# A 66-residue minibinder on beta-hydroxyacyl-ACP dehydratase

## The surface covered

The binder covers a continuous patch of beta-hydroxyacyl-ACP dehydratase from Planctomycetota. At one end, the target's loop residues T45, E46 and E47 form a mostly acidic edge. In the middle lie the target's helix residues M93 and F94, with E97 just beyond them, and beside these runs a strand from A126 to R130. The far end is the target's R130, P131 and R132, which is strongly basic.

The starting binder meets the acidic edge with K37, K38 and R39. Its M19, F16 and A43 sit against the target's F94, and its helix 2 lays D55, F58, E59 and Y62 along the basic end. Structures and binding effects alike are computed here; none has been measured.

Target sequence, possibly one domain of the protein: MPPKPLMDLDAMDTGRVVAGPEEVRRCNRQRYEMEQLDGILHLDTEEGIAVGFKDVGGDEFWVRGHIPGRPLLPGVLMCEAAAQLSSYLYGKMFGAEKFLGFGGMEDVKFRSAVVPGDRLVLVAKAEDIRPRRVVCRCQGFVDGRMVYEGTIIGMPM

Starting binder sequence: GPLSLDESYRALKKKFPAMEIIPMKFKGKNVLVVKAKKRKGPALAFSENGKQLSDEDFEKIYELFP

A model of the two together, with the target as the first chain:
């Protein structure tokens, strides 16, 4: 039984992109093939919540090899996308001088496959923020179905 | 030279415009705490001259924050 959603995504205007890839790059250091976010749909720096998305492409680097003839978004790239969303949230809250290094992950579950053509919608909620350690609880959805959940442990650096 | 409390407050507010900057006393000295508005605990703490506090002192401040 999937856990409760961190945010009511049905109440959101998912057609409104509030920050594009260039705005994400102002907080995040990943570039090119390592960029796993296409934009931001919601940001609440008072609560510490962000919602982002990845439009899963048919020409991404993993498609030919994971799995030949049956492209499936690697689960580890869902973890990476969640970490990039957490780093964006951190940068919007505390400025872009530091980014959030990926220090660990806990309680990761991949609940359904994600394929080219899907939009992966990610939610990150900061659960604990300390000078050297930030903990974000994250969830991922395709068409309203939870496909991913996990906790991202970040290190400001 | 060292910043005044007011100068440090303004610098932190400029650096963290989305955050609350809260002056308080710690070990008889002024400190400045950076906190998200709707969260309970602080995220960062600085001395009155703008230097980030040690991890040990931050944890003590965190425990004191209501």

## From strand 2 to the acidic edge

Trial 1 makes three replacements in the starting binder, V34->I/A36->N/F58->N. V34, in strand 2, has no lasting contact with the target. A36, in a loop, lightly meets the target's T45, E46 and M93, while F58, in helix 2, lies against R130 and P131. Computed binding goes down, and the starting binder remains the working design. The model gives no reliable placement for the new side chains. Asparagine is smaller and more polar than phenylalanine, which may cost cover over P131, but the three replacements came together and the loss cannot be assigned to one.

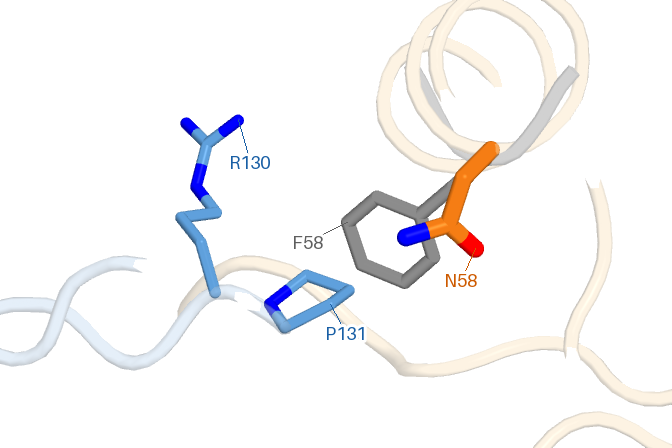
F58->N laid onto the earlier design's pose, with the target's R130 and P131; the old side chain is gray, the new one orange and the target's residues blue. Throughout, dashed lines are the polar contacts of just the one model drawn; a bond that most other predictions lack is treated as absent in the text.

Trial 2 tests A18->L. A18 is a binder loop residue whose small side chain only grazes the target's T45. Computed binding goes up, and L18 is carried into the working design. The leucine now rests firmly against T45. The likely reason is size: a larger nonpolar side chain covers more of the surface there than alanine can.

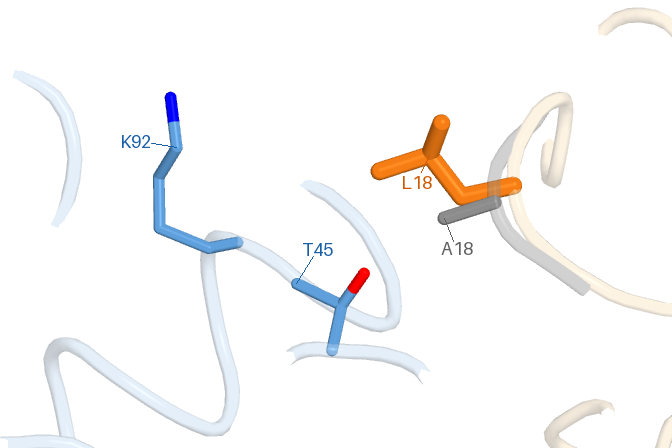
A18->L, with the target's T45 and K92.

Trial 3 tests K38->Y. K38 sits in the binder loop facing the acidic edge, where it lies along the target's E46 and E47, forms a salt bridge with E46 and shares a backbone-to-backbone hydrogen bond with the same residue. With tyrosine, computed binding goes down steeply, and K38 stays. The modelled pose is too uncertain to read new contacts from. Tyrosine carries no positive charge to answer the target's glutamates, which probably accounts for some of the drop.

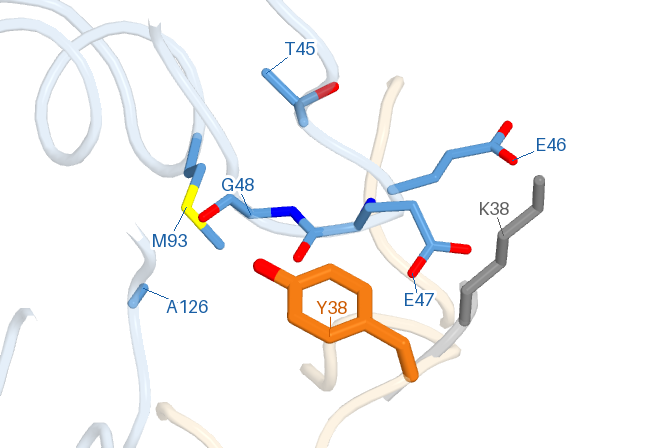
K38->Y, with the target's T45, E46, E47, G48, M93 and A126.

## Helix 1, strand 3 and the neighboring loop

Trial 4 combines K15->E/A43->Q/L44->Y. In the working design, K15 of helix 1 forms a salt bridge with the target's E97. In strand 3, A43 sits against the target's F94 and I129, and L44 against P131. Computed binding goes down by a large margin, so all three replacements are dropped. No dependable pose emerges for any of them. A polar glutamine facing nonpolar F94 and I129 is one plausible cost, but the trial does not separate it from the other two changes.

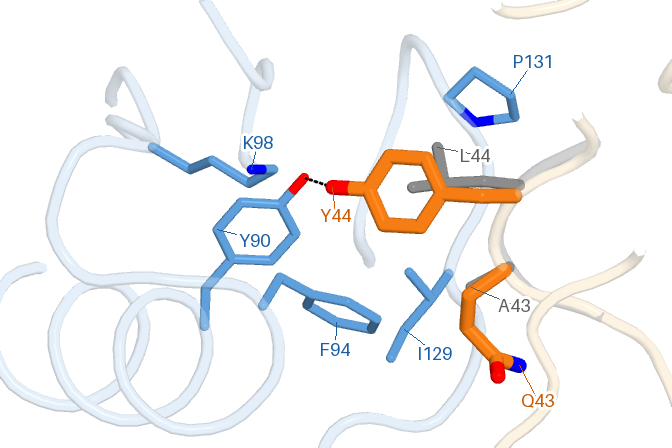
A43->Q and L44->Y, with the target's Y90, F94, K98, I129 and P131.

Trial 5 returns to position 18 with L18->Y. The leucine lies against the target's T45. Here computed binding goes down heavily, and the leucine is kept. The model does not settle on a pose, so the contacts cannot explain the result. Tyrosine is bulkier than leucine and has a polar end, and it may simply be too large for this spot.

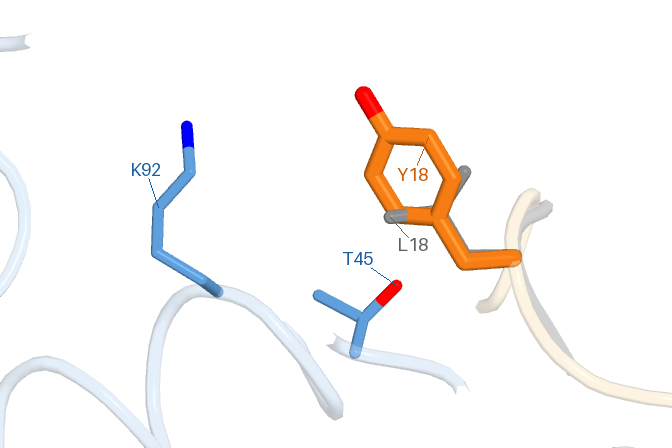
L18->Y, with the target's T45 and K92.

## Helix 2 against R130 and P131

Trial 6 tests F58->E. The phenylalanine, in helix 2, covers parts of the target's R130 and P131. A glutamate at this position would bring a negative charge close to the basic R130. Computed binding goes down greatly, and F58 stays in the working design. No trustworthy placement is found for E58. The likely reading is that opposite charge does not make up for the lost aromatic surface.

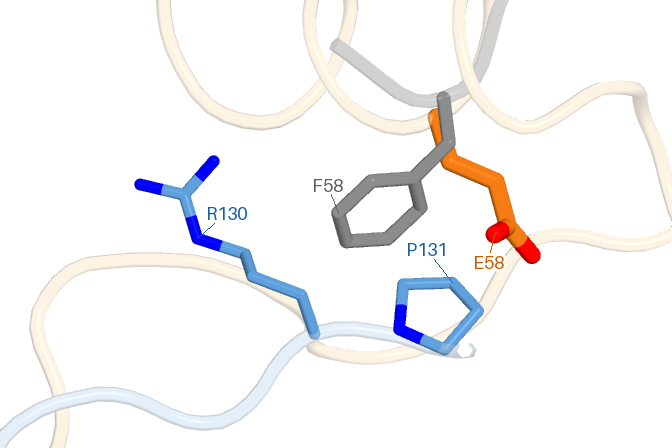
F58->E laid onto the earlier design's pose, with the target's R130 and P131.

Trial 7 tests Y62->D, one helical turn further along the same binder helix. Y62 lies against the target's R130, and aspartate again offers that arginine an opposite charge. The computed binding goes down, and by a wide margin, so Y62 is retained. The new side chain has no well-defined pose. Aspartate is much smaller than tyrosine and has no ring, so it probably leaves R130 less well covered.

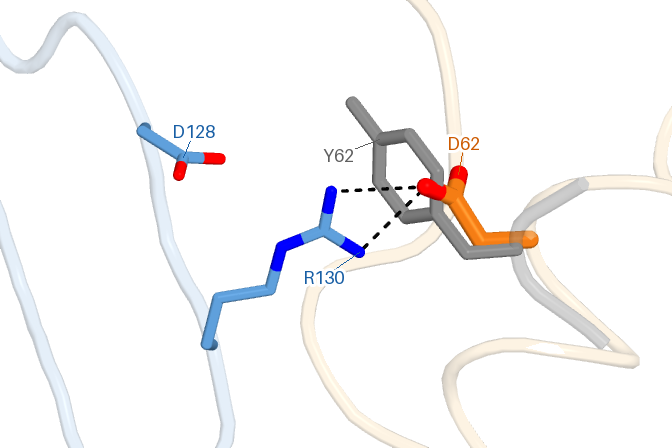
Y62->D, with the target's D128 and R130.

## Strand 2 and the loop after it

Trial 8 tests V34->M. In the working design V34, in strand 2, has only a light contact with the target's F94. Computed binding goes down sharply, and the valine stays. The prediction is too unsure of the complex to show where M34 goes, and so slight an original contact does not explain so large a fall. Methionine's extra length may be poorly accommodated here, though that remains a guess.

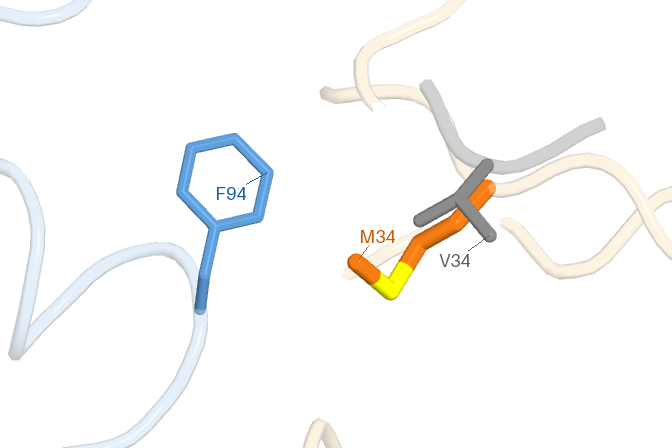
V34->M, with the target's F94.

Trial 9 tests R39->M in the binder loop that follows. The side chain of R39 makes hydrogen bonds to the backbone of the target's E47, A126 and E127, and it also lies against E47, A126 and I129. Computed binding goes up, and M39 joins L18 in the working design. The methionine rests against the target's A126, D128 and I129, while the salt bridge of the binder's K38 moves from E46 to E47. The hydrogen bonds of the arginine are gone, so the gain probably comes from a flexible nonpolar side chain suiting A126 and I129.

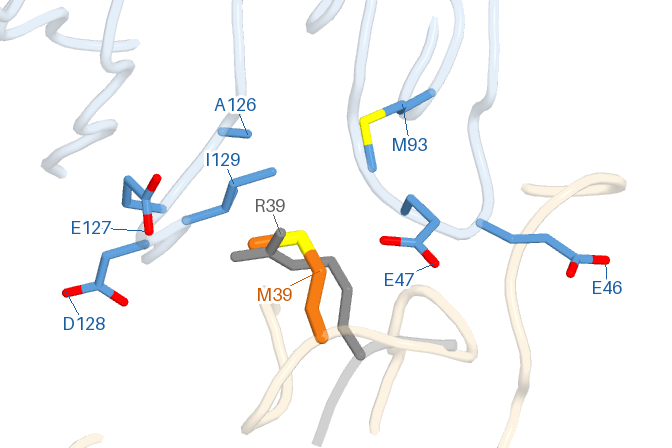
R39->M, with the target's E46, E47, M93, A126, E127, D128 and I129.

## Helix 2 and the two binder loops

Trial 10 tests E59->Y. E59, in helix 2, forms a salt bridge with the target's R130. Computed binding goes down substantially, and the glutamate is kept. Y59 does lie against R130, so contact itself is not lost. What disappears is the negative charge paired with the arginine, and that is the probable reason for the fall.

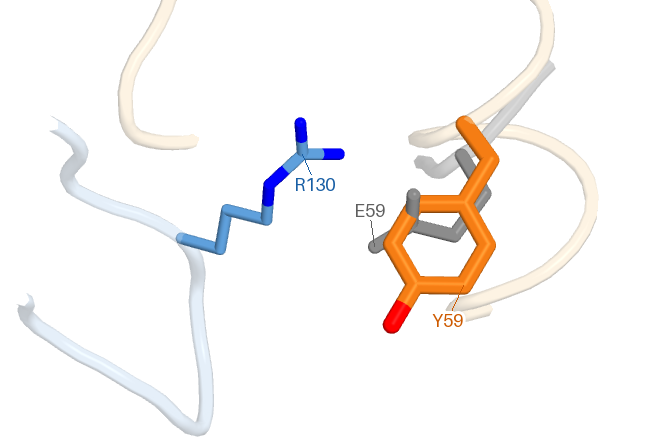
E59->Y, with the target's R130.

Trial 11 combines L18->S/P42->W/F58->I. L18 covers the target's T45, P42 lightly meets I129 from its loop, and F58 lies against R130 and P131. The outcome is a large drop: computed binding goes down, and the working design is unchanged. S18 forms a hydrogen bond to T45 and stays in contact with it, W42 gains a backbone-to-backbone hydrogen bond with I129, and I58 keeps P131 but loses R130. Elsewhere, the binder's K38 loses its backbone hydrogen bond with E46, and A43 comes away from F94 and I129. New contacts appear too, from V34 to F94, from K37 to E46 as a salt bridge, and from M39 to M93. The lost aromatic contact with R130 is a plausible contributor, but the three replacements cannot be told apart.

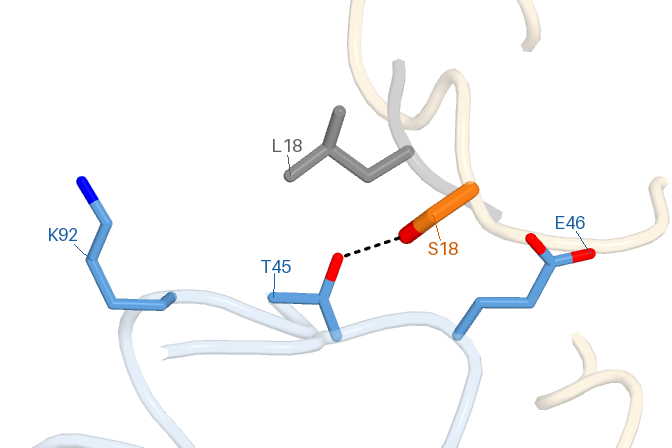
L18->S, with the target's T45, E46 and K92.

Trial 12 combines F16->Y/A36->P/G41->K, all in binder loops. F16 sits against the target's F94, A36 has light contact with T45, E46 and M93, and G41 has no lasting contact. Computed binding goes up, and all three replacements enter the working design. Y16 keeps its place against F94, and P36 now rests on M93, while K41 still has no steady partner. The binder's K38 returns its salt bridge to E46, and M39 trades A126 for E47. Nonpolar proline against nonpolar M93 may help, but the gain belongs to the three together.

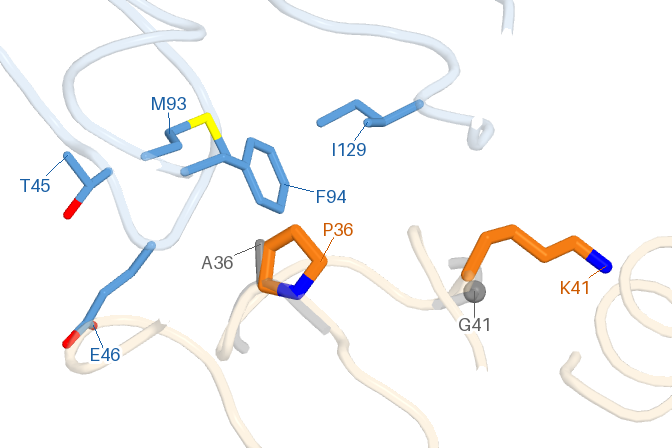
A36->P and G41->K, with the target's T45, E46, M93, F94 and I129.

## The acidic edge and helix 1

Trial 13 tries K38->Y again, now in the newer working design. K38 has its salt bridge and backbone hydrogen bond with the target's E46, and it lies along E46 and E47. Computed binding goes down, less severely than in trial 3, and K38 stays. This time the pose is readable: Y38 lies against the target's E46, E47, G48, M93 and A126, and its side chain makes a hydrogen bond to the backbone of A126. Around it, the binder's K15 loses its salt bridge with E97, K37 leaves E46, and L18 shifts from T45 to E46. M39 gains A126 and E127. Many contacts form, yet the positive charge facing the glutamates is missing, which is the likelier cause.

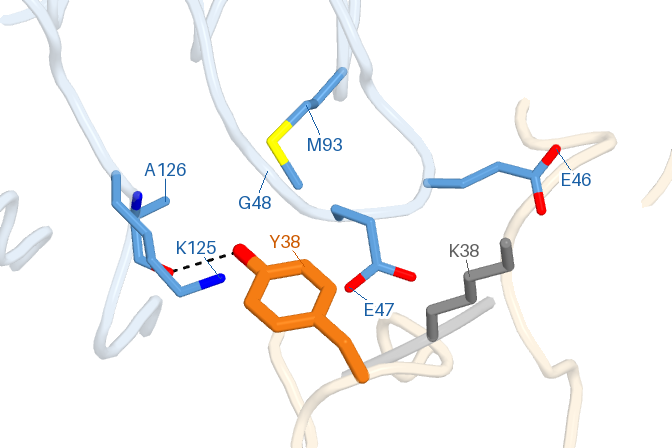
K38->Y, with the target's E46, E47, G48, M93, K125 and A126.

Trial 14 tests K15->E alone. K15, in helix 1, forms a salt bridge with the target's E97. Computed binding stays level, and the working design keeps its lysine. E15 forms a salt bridge with the target's K98 instead. One charge pair replaces another, which probably explains the even result.

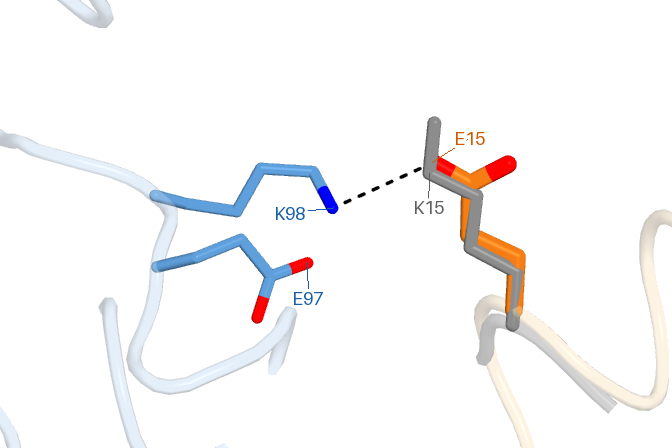
K15->E, with the target's E97 and K98.

## Helix 2 and the loop before it

Trial 15 combines Q52->L/F58->L/E59->R. Q52, in the loop before helix 2, grazes the target's P131. F58 covers R130 and P131, and E59 both lies against R130 and forms a salt bridge with it. Computed binding goes down drastically, and none of the replacements is kept. L52 has no lasting contact, L58 keeps P131 but not R130, and R59 places a positive charge near the positive R130. The binder's K15 also loses its salt bridge with E97, although M39 gains A126. Repulsion between the two arginines is a likely part of the loss, but its share cannot be isolated.

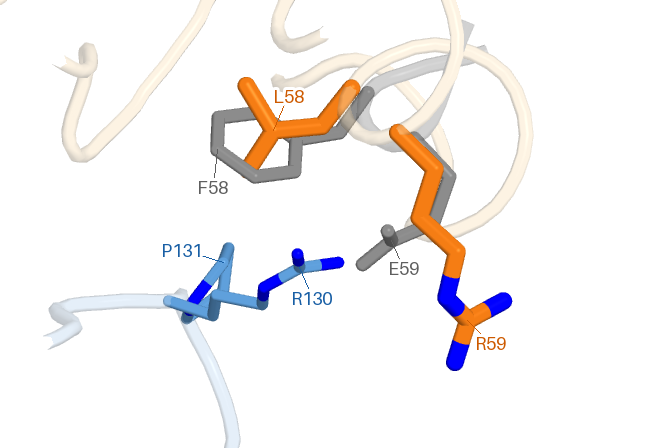
F58->L and E59->R, with the target's R130 and P131.

Trial 16 tests Q52->E alone. The glutamine has only its light contact with the target's P131. Computed binding is essentially unchanged, and Q52 stays in the working design. E52 grazes P131 just as the glutamine did. With so little contact before or after, there is probably little here for the replacement to alter.

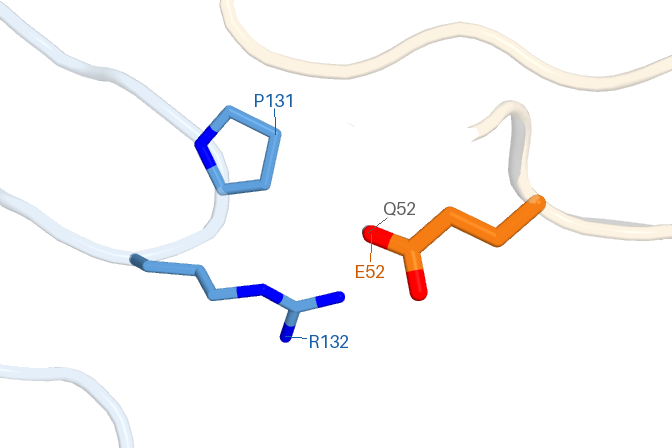
Q52->E, with the target's P131 and R132.

Trial 17 tests F58->Q. The phenylalanine lies against the target's R130 and P131. Computed binding goes down by a large amount, and F58 stays. Q58 still meets P131 but no longer R130. Glutamine has no aromatic ring and is more polar, so it is probably a poorer cover for this pair.

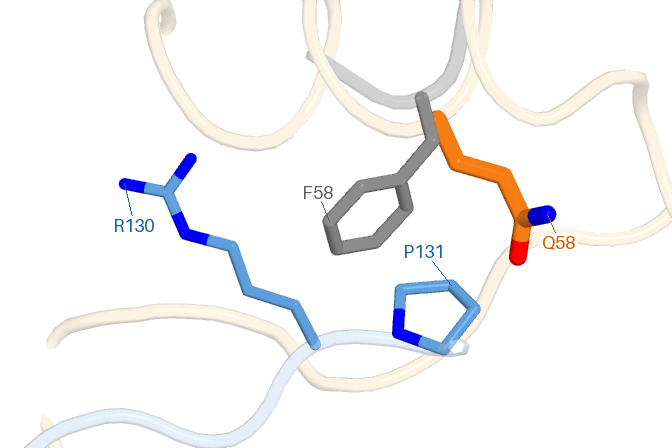
F58->Q, with the target's R130 and P131.

## The resulting interface

The best design overall is the one formed in trial 12. It differs from the starting binder by F16->Y/A18->L/A36->P/R39->M/G41->K, and its computed binding is far higher than the start's. The predicted interface is a confident one. Besides the contacts already described, the binder's Y62 forms a hydrogen bond to the target's D128 while lying against R130.

Final binder sequence: GPLSLDESYRALKKKYPLMEIIPMKFKGKNVLVVKPKKMKKPALAFSENGKQLSDEDFEKIYELFP

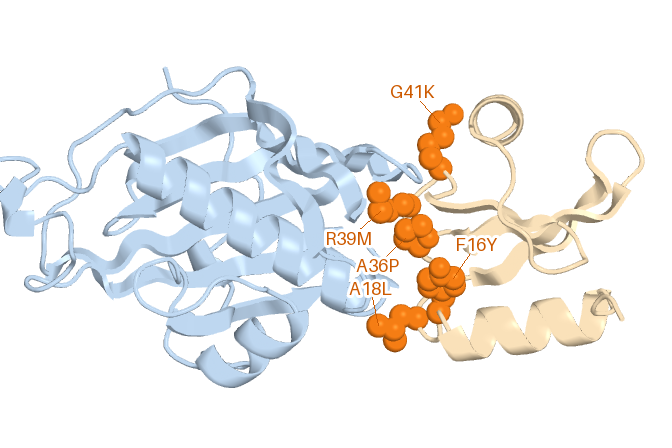
The whole final complex, with the target in pale blue, the binder in pale orange and the side chains that differ from the start as orange spheres.

## What this target wants from a binder

The predictions favor a binder that matches the character of each part of the patch. At the acidic edge, they favor a lysine at binder position 38, facing the target's E46 and E47; tyrosine lowers computed binding in both designs where it is tried, even when it makes many contacts. Beside T45, position 18 favors a mid-sized nonpolar side chain: leucine does better than alanine, and tyrosine does much worse. Serine there was tried only alongside other changes.

Against the strand around A126 and I129, position 39 favors methionine over arginine, so hydrogen bonds alone are a poor guide. Position 34 favors valine over methionine, for reasons the contacts do not show. Tyrosine at 16, proline at 36 and lysine at 41 are favored as a set, with no evidence on which one matters.

The basic end asks most of helix 2. Position 58 favors phenylalanine across R130 and P131: glutamate and glutamine each cost a great deal alone, and asparagine, isoleucine and leucine appear only in combinations that lose. Position 59 favors glutamate opposite R130, and position 62 favors tyrosine over aspartate. The predictions therefore advise against giving up either aromatic residue for a small or charged one, and against losing the negative charge at 59.

Some positions are more forgiving. Position 15 accepts either charge, since E97 and K98 offer partners of opposite sign, and position 52 accepts glutamine or glutamate. Positions 43 and 44 were changed only together with position 15, so their separate needs remain open. M19, K37 and D55 also make contacts in the final model, but none was replaced, so their importance is untested.